User: How can a small helical binder grip a site that mixes histidines and charged side chains with exposed hydrophobic ones? It has to find partners for the polar groups while covering the greasy ones. The target is a luciferase domain-containing protein, and the design is a 71-residue minibinder.

Target sequence: MTGTQAKILETVLTWDGVTQEPHRFGGVEFRLGKREIGHIHGDWLVDIPFPTAVRDEVLAAGLADAHHILPDSGWISRYLRQPADVETAISLLRRSYEIALKQRHKRGLSTASGADQRETL

Starting binder: MLTAAERRRMRRVSRRVVREVVREQDGDVSESVIDSMIRRLFRVFEERGLEPTDFAVGEAIYDALVLYFAQ

Co-folded model of the target and the binder:
């Protein structure tokens, strides 16, 4: 479908704190600070990162496919084939954004500790 | 099966993307984590029969790094 990237941009960029950056191969990525909430490849695919439990829920609900390269990761792939796919992609991006907001707030509350445990994927 | 030449190119592409993302994040990633990610890419591409184009390799390592820095 054509014009789907522009339609998604129109909505997602209205969300407080969201910025865009170029994504390789003609795409766009959305960020909250340094945290990516998702990116679009052209007009045909949106990839969205989630905690694994949320990714599992999204797949079980039939709202997206496993990531097009890393199917066992927390990423999902939502293909943009018809107009309803745009609305679903925006809904999934909103969920990623809200998770990022919660994590940003939580890190703000715990900045005094400075300790951070990161897991390998 | 990935050839030795394909593995060398995948490693080269992956390390270029690592440098870019680490700079953007103002962060750090240990050599052992980088090697672990690259070995996982070898397994994924072989198991799924994926062609190791610069796009596919670059996106795979990028997407893995996004999750790493999101923790």

Reply: The binder's third helix lies across target strands bearing His39, His41, Asp47 and Trp75. Its second helix meets the target loop around Ile69, and its first offers glutamates to target Arg24 and Arg31. All structures and binding outcomes here come from computation, not experiment. Each mutant is compared with the template, the best design so far.

User: What does Q25I/D63W do?

Reply: Binder Gln25, in helix 1, hydrogen-bonds with target Lys34. Binder Asp63, in helix 3, bonds to target His67 and Trp75, close to Asp47. The pair is predicted to be severely damaging. No reliable bound arrangement emerges, so the contacts cannot say which mutation is responsible.

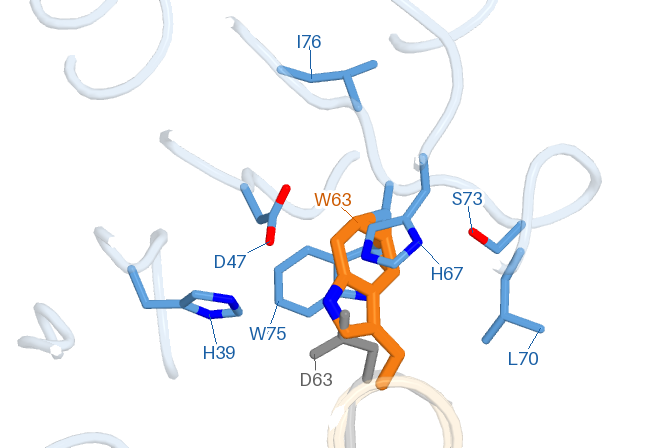
D63W near target Asp47, His67 and Trp75, with the old side chain gray, the new one orange and target residues blue. Only one of the repeated predictions is pictured each time, with dashes for its possible hydrogen bonds; the text follows the consensus of the predictions, so the two can differ.

User: And D63N alone?

Reply: Replacing that same aspartate beside target Asp47 is predicted to be advantageous, and this mutant becomes the template. Asn63 keeps the hydrogen bond to target His67 and the backbone bond to Trp75. The amide probably relieves repulsion between two carboxylates while preserving the shape.

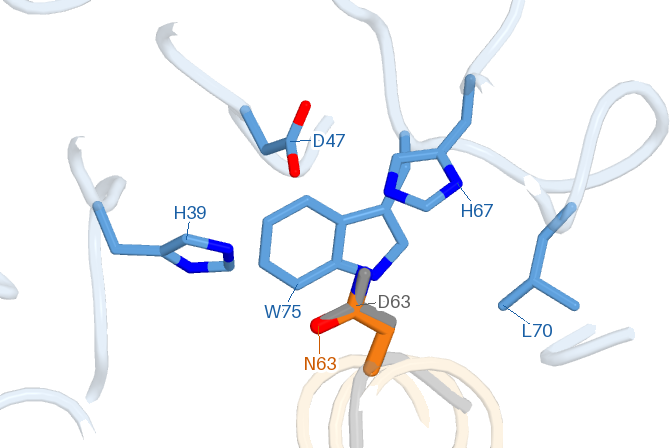
D63N beside target Asp47, His67 and Trp75.

User: What about N63H?

Reply: Binder Asn63 bonds to target His67 and rests against Trp75. With histidine, computed binding goes down sharply, and the binder has no dependable placement. The ring may be too bulky for this spot.

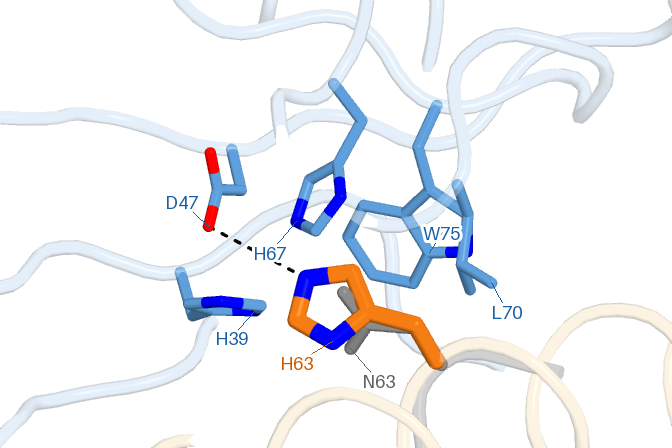
N63H with target His39, His67 and Trp75.

User: How does Q25E/N63E fare?

Reply: This puts acids in place of the binder amides facing target Lys34 and His67. Computed binding goes far down. Glu25 forms a salt bridge with target Arg31, and Glu63 bonds to target His39 and His67, but negative charge is back beside Asp47. That repulsion may outweigh the new bonds, though either mutation could contribute.

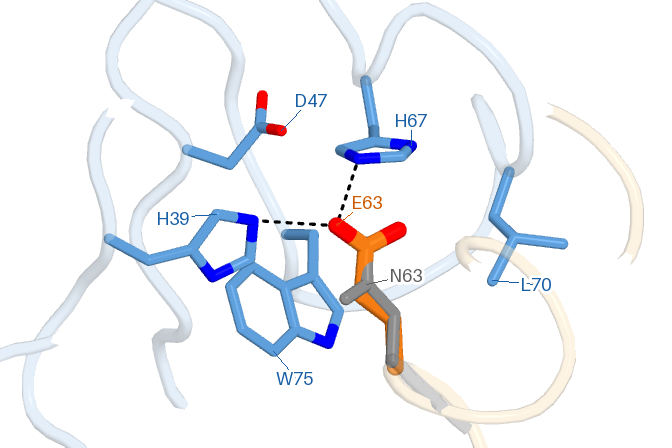
N63E among target His39, Asp47 and His67.

User: What happens with D26W/Q71T?

Reply: Both sit in binder loops. Asp26 grazes target Lys34, while Gln71 makes a backbone hydrogen bond to target Arg107 and lies against Gln117 and Arg118. The combination is predicted to be damaging. Trp26 only brushes target Arg31, and Thr71 target Ala115. Losing the terminal contacts is one plausible cost.

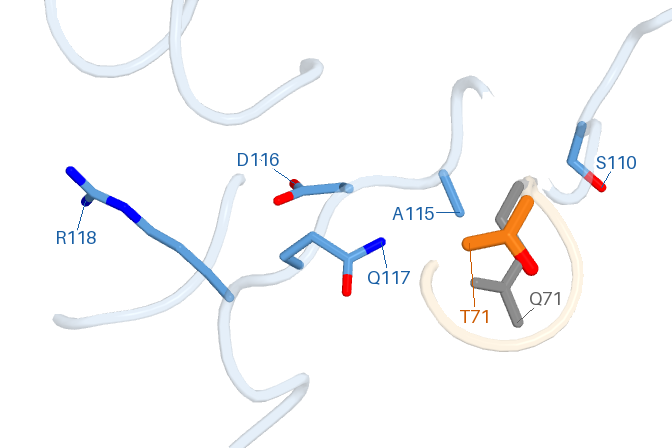
Q71T near target Ala115, Gln117 and Arg118.

User: And Q25F by itself?

Reply: Binder Gln25 hydrogen-bonds with target Lys34, including to its backbone. Computed binding goes down with phenylalanine. The ring leans on Lys34 but the hydrogen bonds disappear, suggesting that packing is a poor substitute here.

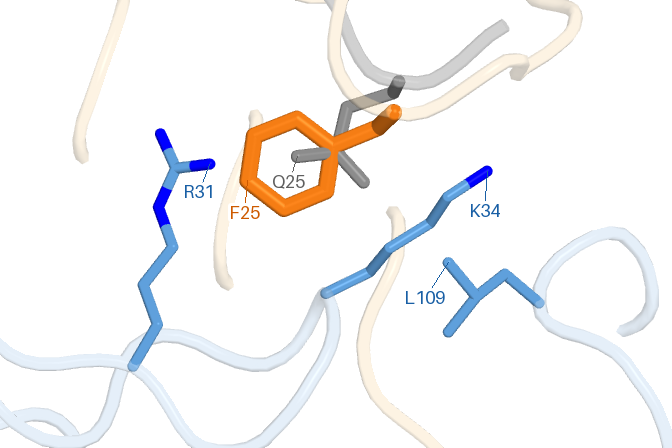
Q25F beside target Arg31 and Lys34.

User: What about Q25Y/M37W?

Reply: Besides the glutamine facing target Lys34, this changes binder Met37, which touches target Leu121 from helix 2. The mutant is predicted to be strongly damaging. Yet Tyr25 bonds to the Lys34 backbone, and Trp37 bonds to target Thr120 while still touching Leu121. These contacts do not explain the loss.

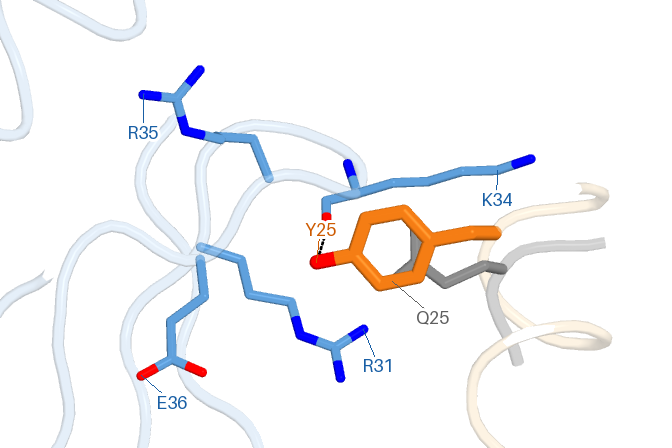
Q25Y with target Arg31, Lys34 and Arg35.

User: How does Q25E/A64R compare?

Reply: Binder Gln25 again starts out bonded to target Lys34, and Ala64 in helix 3 nestles against target Thr120 and Leu121. Computed binding goes down steeply. Glu25 trades its Lys34 bonds for a salt bridge with target Arg31. Arg64 meets target Leu70, while binder Arg40 and Leu67 lose Leu121 and Thr120. The long arginine may displace that target segment, but its effect is not isolated.

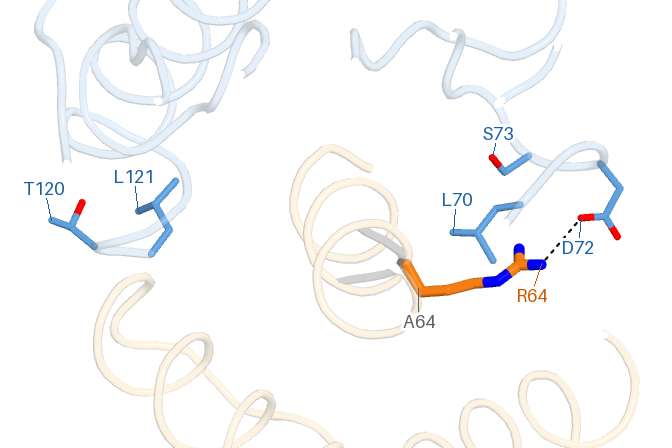
A64R near target Leu70, Thr120 and Leu121.

User: What does R40V do?

Reply: Binder Arg40, in helix 2, lies against target Leu121. Valine is predicted to be damaging. It makes no lasting target contact, probably because it is too short, and binder Leu67 also parts from target Thr120.

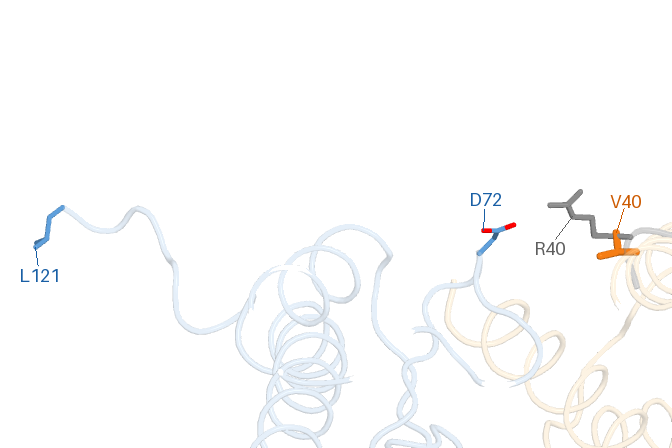
R40V with target Asp72 and Leu121.

User: And R40K/V66M?

Reply: Binder Arg40 touches target Leu121, and Val66 in helix 3 sits on target Pro49 and Trp75. Computed binding goes down. Lys40 finds no stable partner, while Met66 keeps Trp75 but exchanges Pro49 for target Glu36. Positive charge alone seems insufficient to hold Leu121, although the methionine may share the blame.

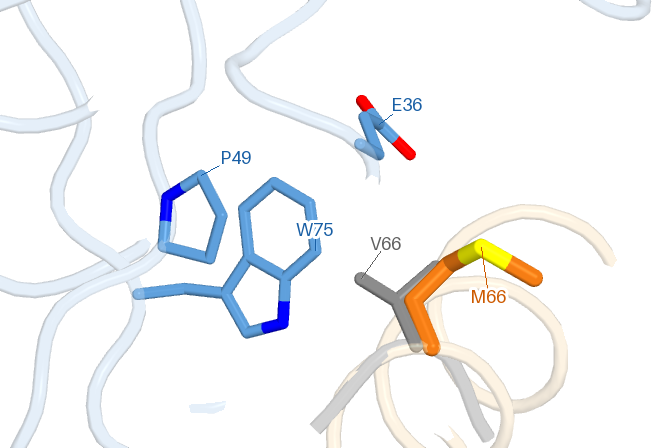
V66M among target Glu36, Pro49 and Trp75.

User: What about N63W?

Reply: This removes the binder asparagine bonded to target His67 and Trp75, and is predicted to be severely damaging. No credible docking remains. As with histidine, a ring probably cannot fit where the short asparagine or aspartate can.

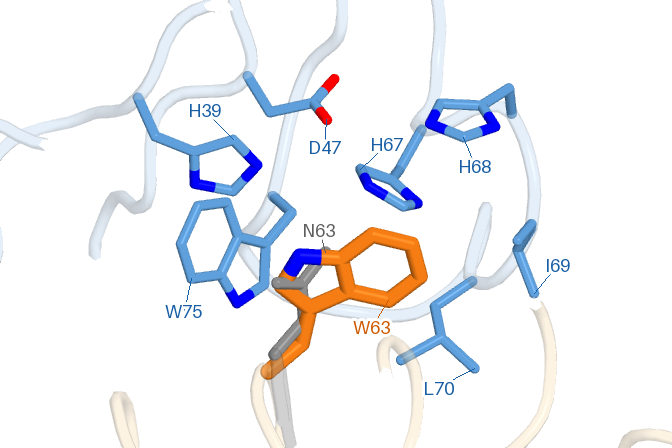
N63W near target Asp47, His67 and Trp75.

User: How does Y62Q fare?

Reply: Binder Tyr62, in helix 3, touches target His23, Arg24 and Glu36, and hydrogen-bonds to Glu29 and Glu36. Computed binding goes up, so Y62Q joins D63N in the template. Gln62 keeps the Glu29 bond and adds one to Arg24. An amide both donates and accepts hydrogen bonds, which may suit these oppositely charged neighbours.

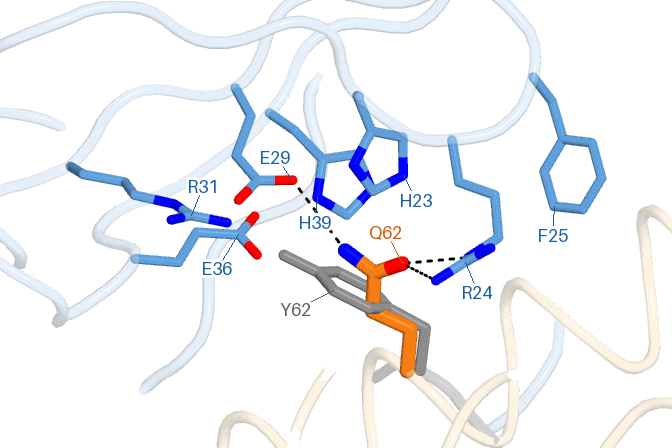
Y62Q with target Arg24, Glu29 and Glu36.

User: What happens with E59D?

Reply: From helix 3, binder Glu59 hydrogen-bonds to target His23, His39 and His41 and touches Ile69. Shortening it is predicted to be highly damaging. Asp59 bonds only to His23 and remains near target Asp47. It apparently still pays for the like charge while falling short of the other histidines.

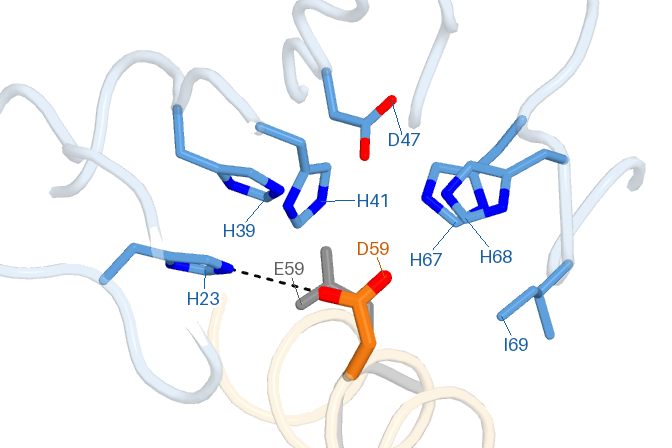
E59D among target His23, His39, His41 and Asp47.

User: And Q25E/M37L?

Reply: In this template, binder Gln25 still bonds with target Lys34, while Met37 only skims target Thr120 and Leu121. Computed binding goes down sharply. Leu37 settles against Thr120, but Glu25 hardly reaches Lys34. The lost hydrogen bonds are a plausible cause, though neither mutation is tested alone.

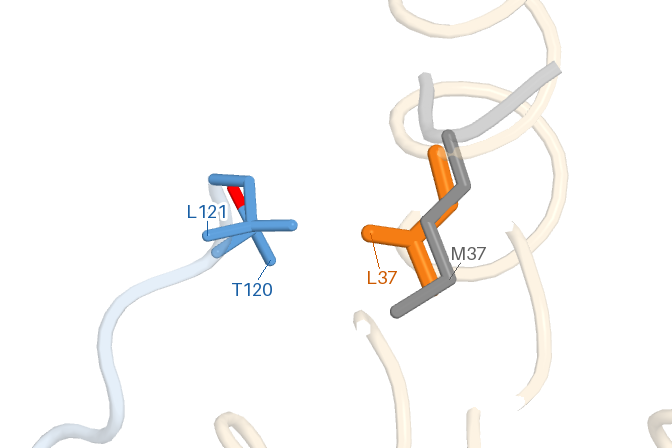
M37L beside target Thr120 and Leu121.

User: What does I38L/E47R do?

Reply: Binder Ile38 and Glu47 lie in helix 2, neither in sustained contact with the target. The pair is predicted to be advantageous, and both mutations enter the template. The new side chains also stay off the interface, although binder Glu24 gains a salt bridge with target Arg24. Direct contacts do not explain the gain, which might reflect altered helix packing or overall charge.

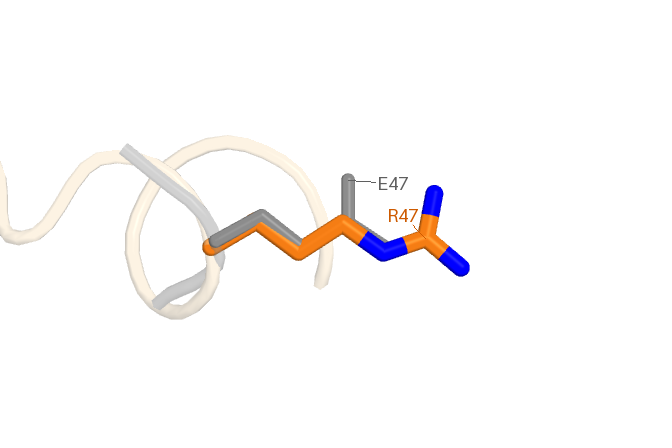
E47R, with no target residue close enough to be drawn.

User: What about V44N/F55Q?

Reply: Binder Val44, in helix 2, just grazes target Ile69, and Phe55, in helix 3, rests on target Phe25 and His41. Computed binding goes up, and both mutations are kept. Asn44 hydrogen-bonds to the Ile69 backbone, while Gln55 stays against Phe25. Nearby, binder Arg48 gives up its bond to that backbone and presses on target His68, and binder Leu50 reaches Ile69. A better fit around this target loop may be responsible, but neither mutation can be credited separately.

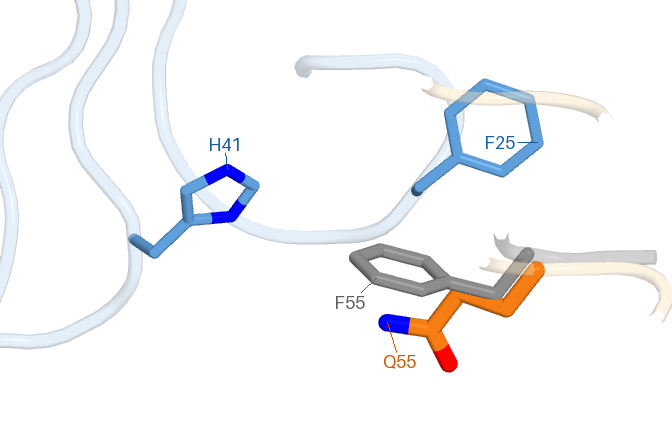
F55Q beside target Phe25 and His41.

User: Which design comes out best overall?

Reply: The one carrying I38L/V44N/E47R/F55Q/Y62Q/D63N. Its predicted binding is far better than the starting binder's, and its interface is modelled with confidence.

Final binder: MLTAAERRRMRRVSRRVVREVVREQDGDVSESVIDSMLRRLFRNFERRGLEPTDQAVGEAIQNALVLYFAQ

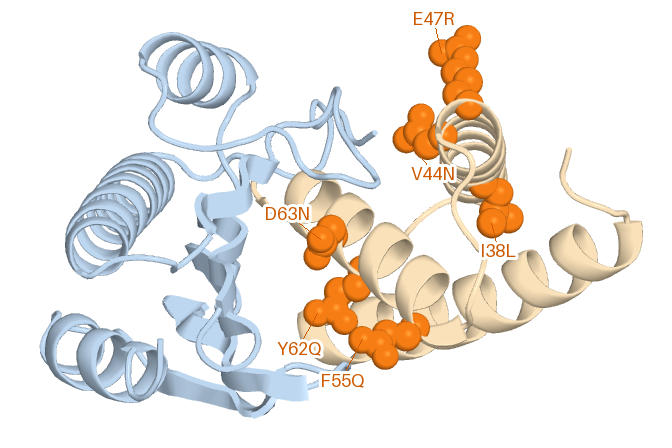
The whole final complex, with the target pale blue, the binder pale orange and side chains that differ from the start as orange spheres.

User: So what does this target want from a binder?

Reply: The predictions favor closely sized polar side chains along binder helix 3. Position 59 calls for a glutamate long enough to reach target His23, His39 and His41. Position 62 does better with a glutamine linking target Arg24 and Glu29, and position 63 with a small, neutral asparagine that bonds to target His67 beside Asp47. Next to these, binder Val66 and Leu67 provide hydrophobic cover for target Pro49 and Trp75.

Around that core, the favored design holds the target's Ile69 loop with hydrogen bonds from binder Asn44 and Arg48 and packing from Phe45 and Leu50. It keeps binder Arg40 against target Leu121, binder Gln25 bonded to target Lys34, and binder Glu20 and Glu24 paired with target arginines.

The predictions argue against rings or negative charge at binder position 63, a shorter acid at 59, and valine at 40. They also favor leaving Gln25 alone, since every mutant replacing it loses computed binding, though only phenylalanine is tested by itself.